Engineer: The target is cellulose synthase operon protein C from Rhodoplanes serenus, possibly just one domain of it, and the binder is a nanobody.

Target sequence: MAAEDFGQAIRFNPNDPEAFNNRCFSRAVLEQLDAALSDCNEALRLKPQYPDALDSRGLVHLKLGNADKAIADYDQALRMNPRMASALFGRGKAKLRKGDRSGGNADIDRAKGLDPTVAQEFESYGVR

Starting nanobody: QVQLQESGGGLVQAGGSLRLSCAKSGRTFIVIFMGWFRQAPGKEREFVAAIASHRGYTNYADSVKGRFTILRDKGMNTAYLQMNSLEPEDTAVYYCAALLYDILTWTPEVFWGQGTQVTVSS

The predicted pose of the binder on its target:
């Protein structure tokens, strides 16, 4: 209840792609995954070249169990920002879920090299 | 238990600046957001600003955009609210809040500080 209220108290502006991305991420952490997906889709409609929103939507798809869609979003984020540790880590997790151990571990190792806290951050998002 | 302790409040002239701090202590949780809310006399508590642990995403109430800046340390143990160009309508008790993920229950929880008074005189 109170945690949901805090997530909803984040300022929302219907023409601001950053506001949609911030709400997508907040909803993803709170396990409101369908609503999060809708917000990330709207952020990307307003700003199609938006690595942060692709990273957020990748997280939503990862938590939904849609590994292929997560990889696609993370790939696109990484084409625009190749050093995005969260996108590398998330893609690595998705690859592992598909049985690609070498590709998954390579992505995870590179992510940890860029941001040593990234694994702990993903645990805080509810990704094991 | 988790405790949030605000500091940095006080009395300031209109147009002035203050910097609030919020320190988290106690049992370790995974921090998702830290933020600030305020309550003026006779009004409901309202959102001011929040910062996420993830890439430091920030949100601001319209009434403070451009004047207030929320900051945090990398470990999310401390959040700061830099308040510039203060006006009398900013007078309120400012509360720190944190959205934490309790790994024992696998649920998000919100914790509140006790508040710090900010008074802006004309």
């Amino acid at each position: 209840m109170a945690a949901e209220d805090f997530g909803q108290a984040i300022r929302f502006n219907p023409n601001d792609p950053e506001a949609f991305n911030n709400r997508c991420f907040s909803r993803a952490v709170l396990e409101q995954l369908d609503a999060a997906l809708s917000d990330c889709n709207e952020a990307l409609r307003l700003k199609p070249q938006y690595p942060d929103a692709l990273d957020s939507r990748g997280l939503v798809h990862l938590k939904l169990g849609n590994a292929d869609k997560a990889i696609a979003d993370y790939d696109q984020a990484l084409r625009m920002n190749p050093r995005m540790a969260s996108a590398l880590f998330g893609r690595g997790k998705a690859k592992l879920r598909k049985g690609d151990r070498s590709g998954g571990n390579a992505d995870i190792d590179r992510a940890k090299g860029l941001d040593p806290t990234v694994a702990q951050e993903f645990e805080s998002y509810g990704v094991r | 238990q988790v405790q949030l302790q605000e500091s940095g409040g006080g009395l300031v002239q209109a147009g002035g600046s203050l910097r609030l701090s919020c320190a988290k202590s106690g049992r370790t949780f995974i921090v998702i957001f830290m933020g600030w809310f305020r309550q003026a006399p006779g009004k409901e508590r309202e959102f001011v600003a929040a910062i996420a642990s993830h890439r430091g995403y920030t949100n601001y109430a319209d009434s403070v955009k451009g004047r207030f800046t929320i900051l945090r340390d990398k470990g999310m143990n401390t959040a700061y609210l830099q308040m510039n160009s203060l006006e009398p309508e900013d007078t309120a008790v400012y509360y720190c809040a944190a959205l934490l993920y309790d790994i024992l229950t696998w649920t998000p929880e919100v914790f509140w500080g006790q508040g710090t008074q900010v008074t802006v005189s004309s």

Where is the site?

Analyst: On a mostly helical surface, including the target's hydrophobic F6, F25, V29 and L30 and acidic E31, D52 and E123. Numbering is sequential along each chain, not by an antibody scheme. All structures and binding changes here are computed, not measured in the lab. Each variant is compared with the template, the best design so far.

Engineer: Do L to Y at position 99 and P to R at position 108, both in CDR3, weaken binding?

Analyst: No, predicted binding is far stronger, and this becomes the template. The pose shifts. Y99 keeps leucine's contacts with the target's A3 and F6 and adds L30. Where proline lay against the target's A3 and L30, R108 forms a salt bridge with E31 and hydrogen bonds to the backbone of V29, S124 and Y125, despite the like-charged K63 nearby. Either replacement or both could be responsible.

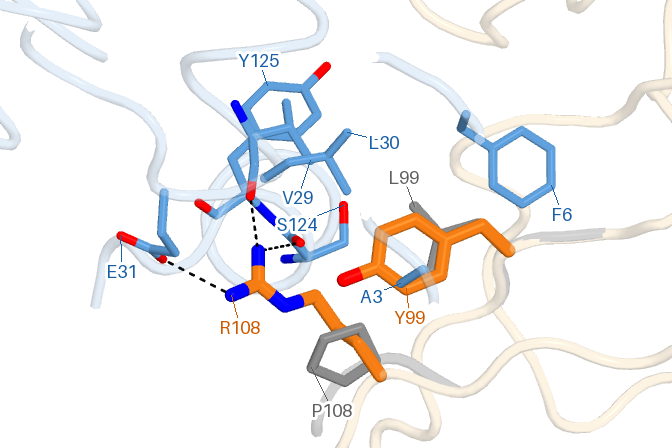
Positions 99 (L to Y) and 108 (P to R) near target F6, L30 and E31, with the old binder laid onto the new pose, old side chains gray, new ones orange and target residues blue. These views use one predicted model apiece and draw its polar contacts as dashes; the discussion ignores those that don't recur across predictions.

Engineer: Do F to N at position 33 in CDR1 and R to D at position 55 in CDR2 loosen the hold?

Analyst: Yes, the predicted hold is greatly reduced, with no reliable pose. F33 covers the target's F6, S26, V29 and L30, and R55 pairs with its D52. A polar group on a greasy patch and an acid facing an acid could each hurt.

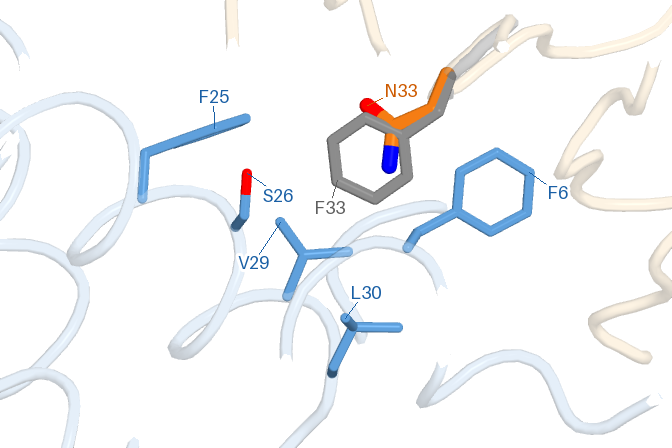
F to N at position 33, laid onto the template's pose, near target F6, V29 and L30.

Engineer: Will Y to S at position 57 in CDR2, with Y to L at position 99, engage the target more strongly?

Analyst: No, far less strongly in the prediction. Y57 hydrogen bonds to the target's N21 and D52 and lies against N22 and F25, whereas serine only grazes N22. Leucine at 99 retains just the target's L30. Losing two broad rings probably leaves the interface underfilled.

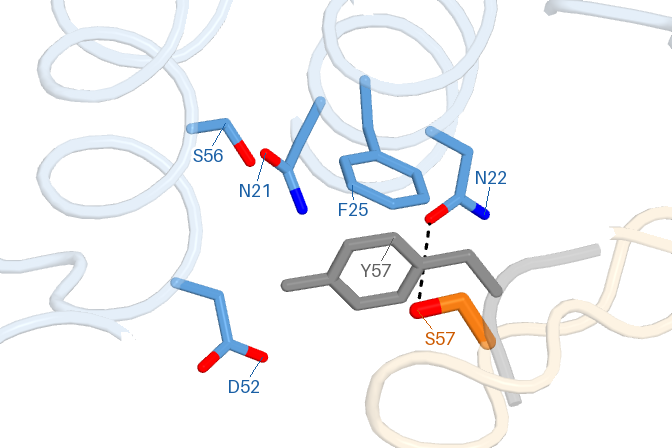
Y to S at position 57, near target N21, N22, F25 and D52.

Engineer: Tell me whether A to T at position 52 with H to S at position 54, both in CDR2, gains or loses affinity.

Analyst: It loses predicted affinity. Threonine touches the target's F25 as alanine does. Serine keeps histidine's hydrogen bond to the target's Y125 but trades F25 for E121, and the binder's Y57 loses its bond to the target's D52. Poorer coverage of F25 may contribute.

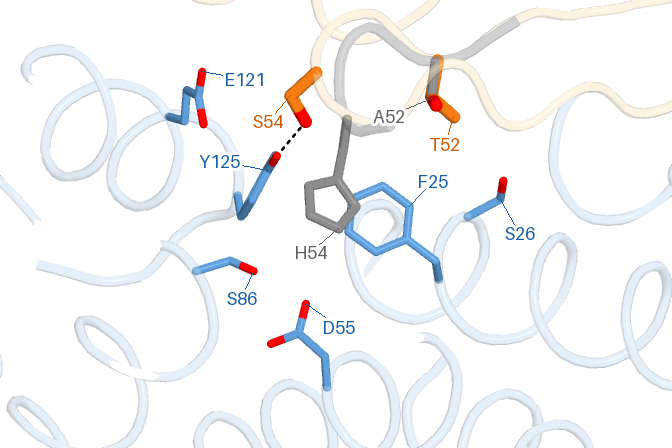
A to T at position 52 and H to S at position 54, near target F25, E121 and Y125.

Engineer: Do H to R at position 54 and R to G at position 55 make a weaker binder?

Analyst: Yes, a far weaker one is predicted. Arginine rests on the target's F25 and Y125 without histidine's hydrogen bond. Glycine gives up the salt bridge to the target's D52, makes no lasting contact and may loosen the loop.

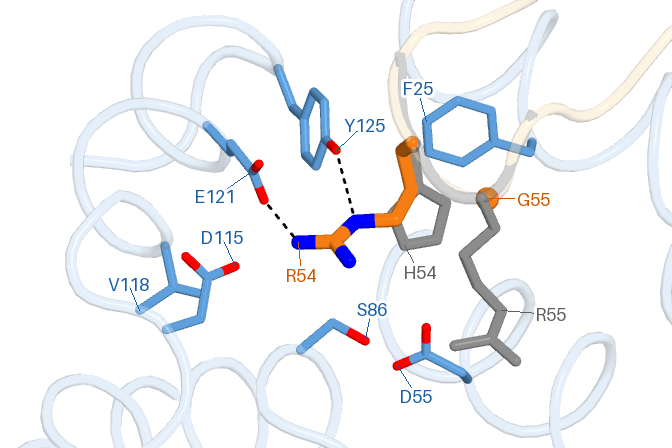
H to R at position 54 and R to G at position 55, near target F25 and Y125.

Engineer: Is the hold reduced by H to I at position 54, R to N at position 55 and A to V at position 97 in CDR3?

Analyst: Yes, the modelled hold drops sharply. Isoleucine meets the target's E121 and Y125 but cannot hydrogen bond, and asparagine exchanges the salt bridge for contact with F25. Valine reaches the target's F6 better than alanine, but the binder's F47 and A50 lose it. The lost polar bonds may matter.

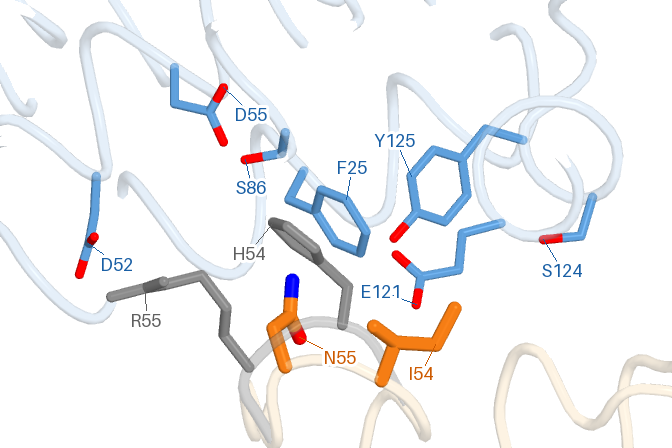
H to I at position 54 and R to N at position 55, near target F25, D52 and Y125.

Engineer: Will R to I at position 55 and A to M at position 97 strengthen engagement?

Analyst: No, it is predicted to be about as strong, so the template stays. Isoleucine leaves the target's D52 for F25, and methionine finds no stable contact. The binder's H54 switches its hydrogen bond from the target's Y125 to D115. The salt bridge therefore seems dispensable, perhaps when other contacts compensate.

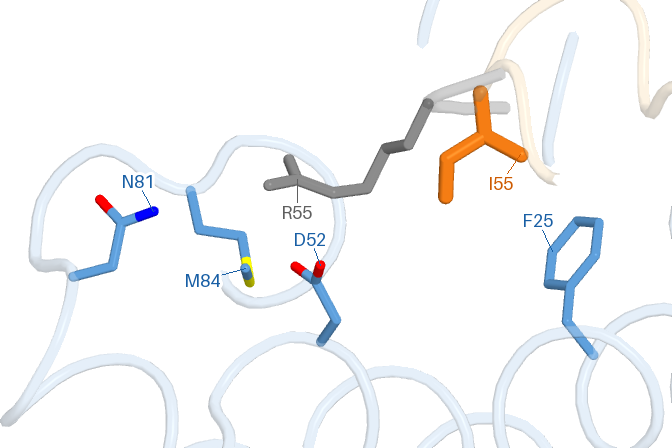
R to I at position 55, near target F25 and D52.

Engineer: Does Y to S at position 101 in CDR3, with R to Q at position 108, gain or lose affinity?

Analyst: It loses much of its predicted affinity. Serine still touches the target's S124 but lacks tyrosine's hydrogen bond to E123. Glutamine cannot form the salt bridge with the target's E31 and bonds only to the S124 backbone. Both probably lack the reach these partners require.

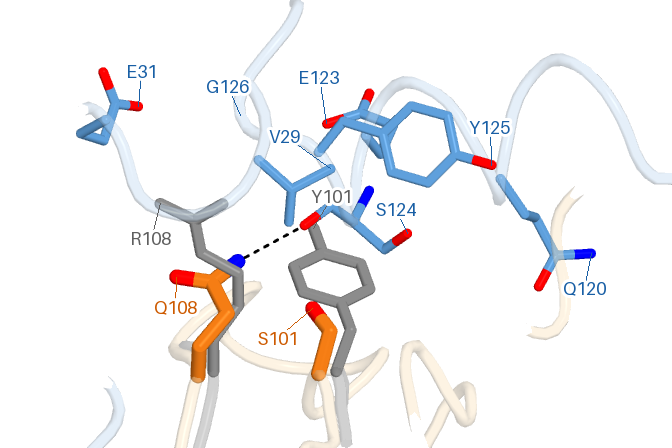
Y to S at position 101 and R to Q at position 108, near target E31, E123 and S124.

Engineer: Does N to D at position 59, in CDR2, weaken binding?

Analyst: Yes, predicted binding is far weaker. Aspartate keeps the hydrogen bond to the target's S26 but loses contact with I10 and N22 and the bond to the R23 backbone. The shapes are similar, so the likely cause is swapping an amide, which donates hydrogen bonds, for a charge that is costly to bury.

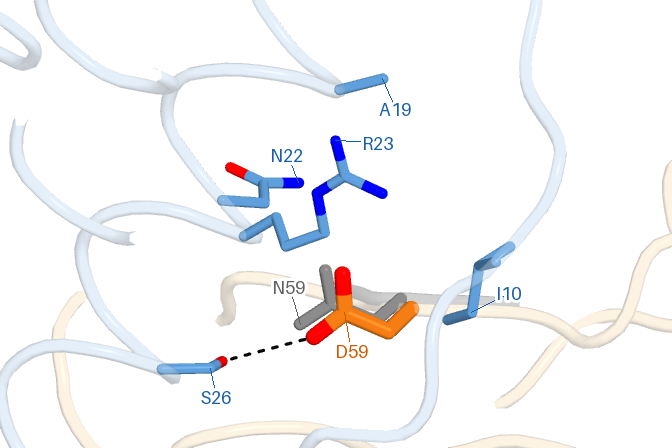
N to D at position 59, near target N22, R23 and S26.

Engineer: Does F to L at position 33 reduce the hold?

Analyst: No, the predicted hold is firmer, and this becomes the template. Leucine touches the same target residues, F6, S26, V29 and L30, so those contacts don't explain the gain. A smaller hydrophobe may let its neighbours settle: the binder's I32 gains the target's V29 and the binder's N59 gains F12, though other contacts lapse.

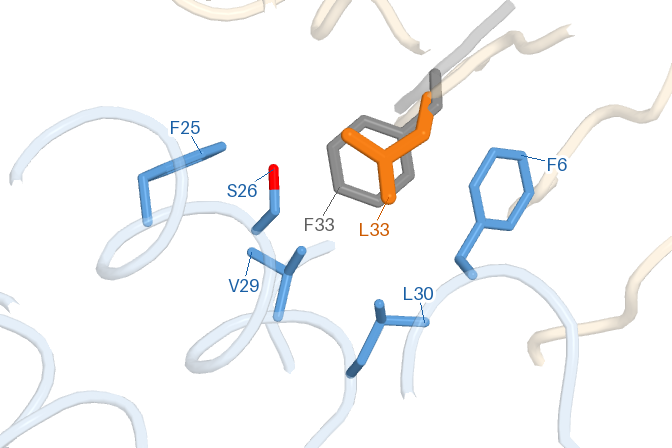
F to L at position 33, near target F6, S26, V29 and L30.

Engineer: Will V to H at position 110, in CDR3, engage the target more strongly?

Analyst: No, about as strongly by prediction, and the template stays. Histidine keeps valine's contact with the target's F6, adding D5 and a bond to the F6 backbone. Losses elsewhere, such as the binder's Y99 leaving the target's V29, may offset this.

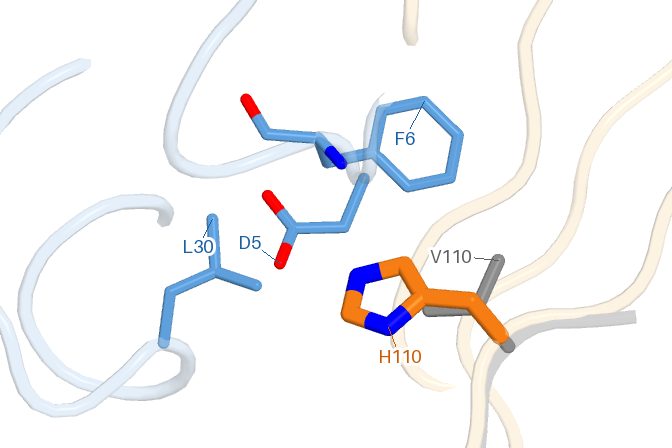
V to H at position 110, near target D5 and F6.

Engineer: Tell me how affinity fares with R to M at position 55 and R to Y at position 108.

Analyst: Predicted affinity falls steeply. Methionine only brushes the target's D52. Tyrosine bonds to the backbone of the target's S124 and G126 but cannot pair charges with E31. Since position 55 can tolerate losing its bridge, position 108 is the likelier cause.

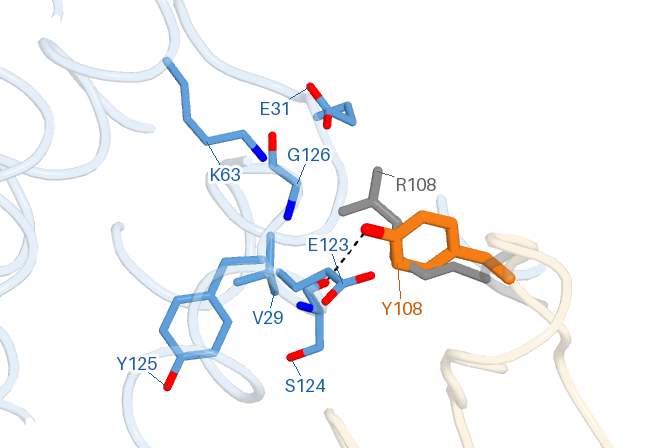
R to Y at position 108, near target E31, S124 and G126.

Engineer: Do A to I at position 98, Y to L at position 99 and Y to L at position 101, all in CDR3, weaken binding?

Analyst: Yes, greatly, according to the prediction. Isoleucine, like alanine, hardly reaches the target's F6. Leucine at 99 trades the target's V29 and L30 for F6, and leucine at 101 keeps only S124. The tyrosines' hydrogen bonds to the target's V29 backbone and E123 disappear, suggesting hydrophobicity alone is insufficient.

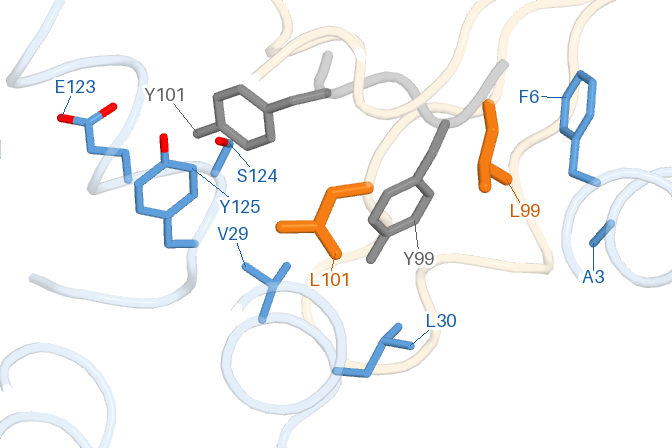
Y to L at positions 99 and 101, near target V29, L30, E123 and S124.

Engineer: Do N to Y at position 59 and Y to R at position 101 loosen the hold?

Analyst: Yes, the predicted hold is far weaker, and no dependable pose emerges. The template's N59 nestles among the target's F12, N22 and R23 and bonds to the A19 backbone, so a ring may not fit. Arginine could in principle pair with the target's E123, as Y101 does by hydrogen bonding, but its effect is unresolved.

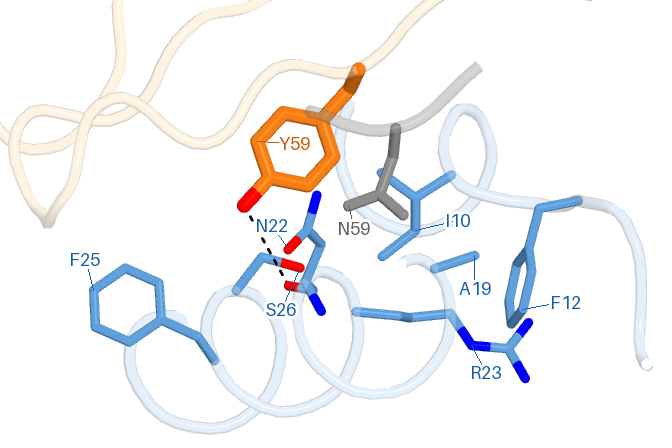
N to Y at position 59, near target F12, A19, N22 and R23.

Engineer: Will N to Q at position 59 and A to Y at position 97 strengthen engagement?

Analyst: No, predicted engagement is much weaker. Glutamine touches only the target's R23, losing the A19 backbone bond, and tyrosine loses alanine's contact with F6. The longer amide may be misplaced, or the ring too bulky.

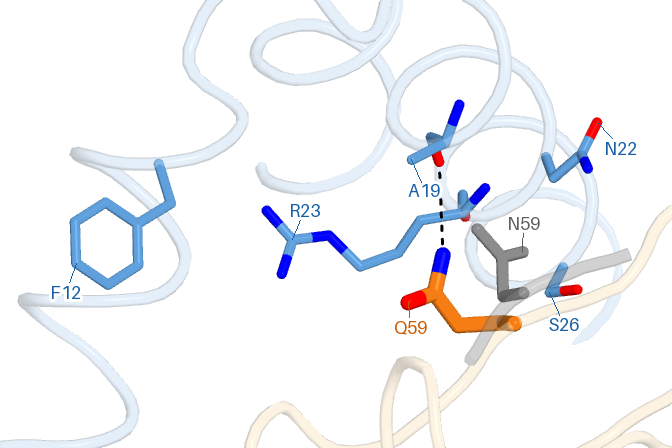
N to Q at position 59, near target A19, N22 and R23.

Engineer: Is affinity gained or lost with I to R at position 30 and G to S at position 35 in CDR1, plus W to K at position 106 in CDR3?

Analyst: Predicted affinity rises, and this becomes the template. Arginine extends isoleucine's contact with the target's Q120 to E121 and S124. Lysine replaces tryptophan's contact with the target's R128 by a salt bridge to E123. Serine, like glycine, scarcely meets the target's F6. Positive charge plausibly suits this acidic stretch, though no replacement is isolated.

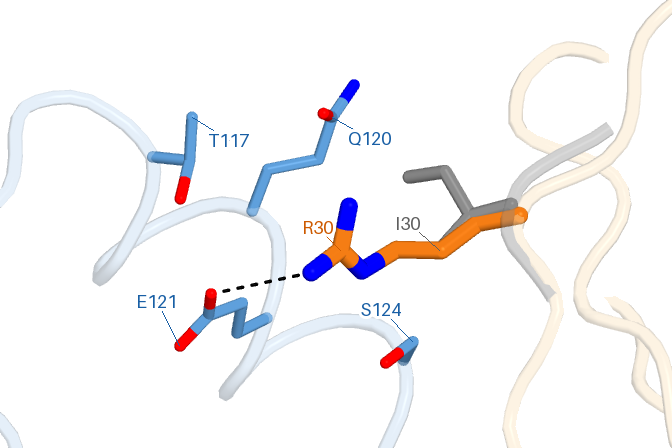
I to R at position 30, near target Q120, E121 and S124.

Engineer: Do L to P at position 33 and H to N at position 54 make a weaker binder?

Analyst: Yes, a far weaker one is predicted, without a trustworthy pose. Proline may distort the backbone where leucine covers the target's S26, V29 and L30, and asparagine lacks the ring that histidine sets against its F25.

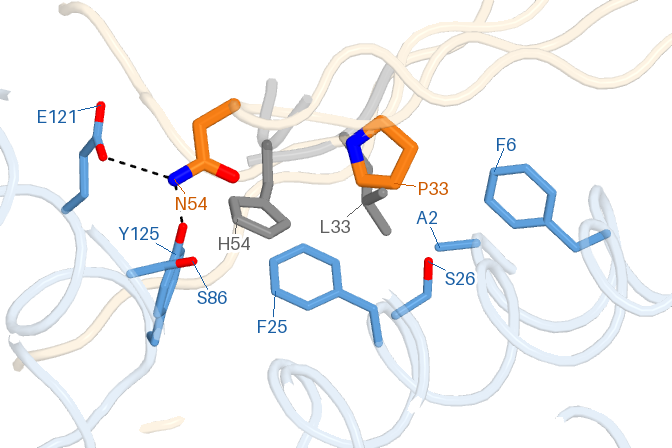
L to P at position 33 and H to N at position 54, near target F25, S26 and Y125.

Engineer: Do H to I at position 54 and Y to S at position 57 reduce the hold?

Analyst: Yes, the predicted hold falls sharply, and the pose is uncertain. The template's two rings touch the target's F25 and hydrogen bond to its Y125 and D52 respectively. Removing both probably unseats CDR2.

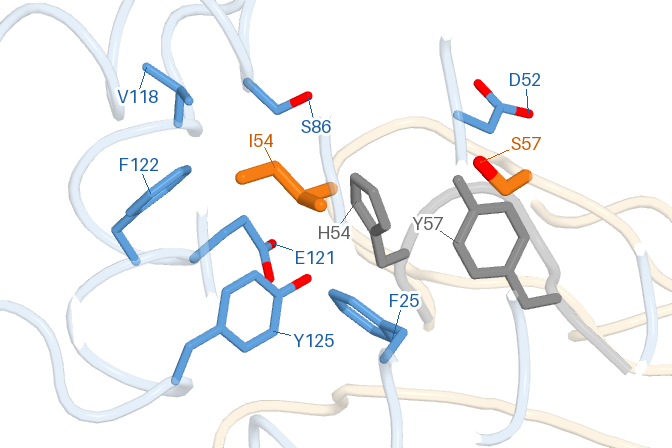
H to I at position 54 and Y to S at position 57, near target F25, D52 and Y125.

Engineer: Which design is best overall?

Analyst: The one carrying R30, L33, S35, Y99, K106 and R108. It is predicted to bind far better than the start, with a confidently modelled interface.

Final sequence: QVQLQESGGGLVQAGGSLRLSCAKSGRTFRVILMSWFRQAPGKEREFVAAIASHRGYTNYADSVKGRFTILRDKGMNTAYLQMNSLEPEDTAVYYCAAYLYDILTKTREVFWGQGTQVTVSS

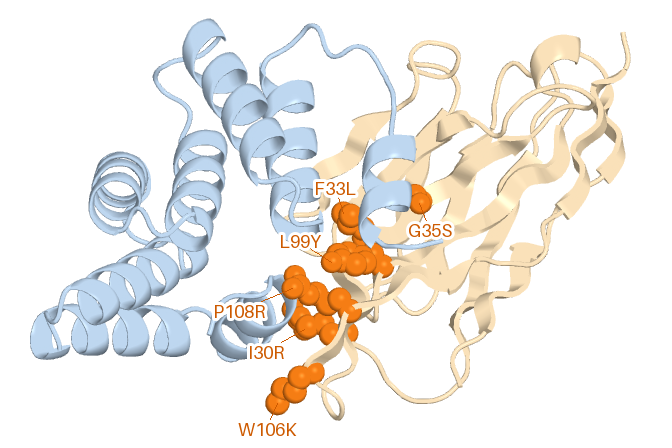
The final complex, target pale blue and binder pale orange, with side chains that differ from the start as orange spheres.

Engineer: What does this target want from a binder?

Analyst: The predictions favor hydrophobic cover for the target's F6, V29 and L30, from the binder's framework F37, Y99 and L33, where leucine outperforms phenylalanine. In CDR2 they favor rings that also hydrogen bond, H54 and Y57, against the target's F25, and a short neutral amide at 59. Facing the target's acids, they favor the binder's R108 for E31, Y101 and K106 for E123, and R30 near E121. Binder positions 55 and 110 show some latitude.

They disfavor aspartate at 59 and, less certainly because these replacements come in combinations, longer side chains at 59, asparagine or proline at 33, replacing H54 or the tyrosines at 57, 99 and 101, and removing the charge at 108.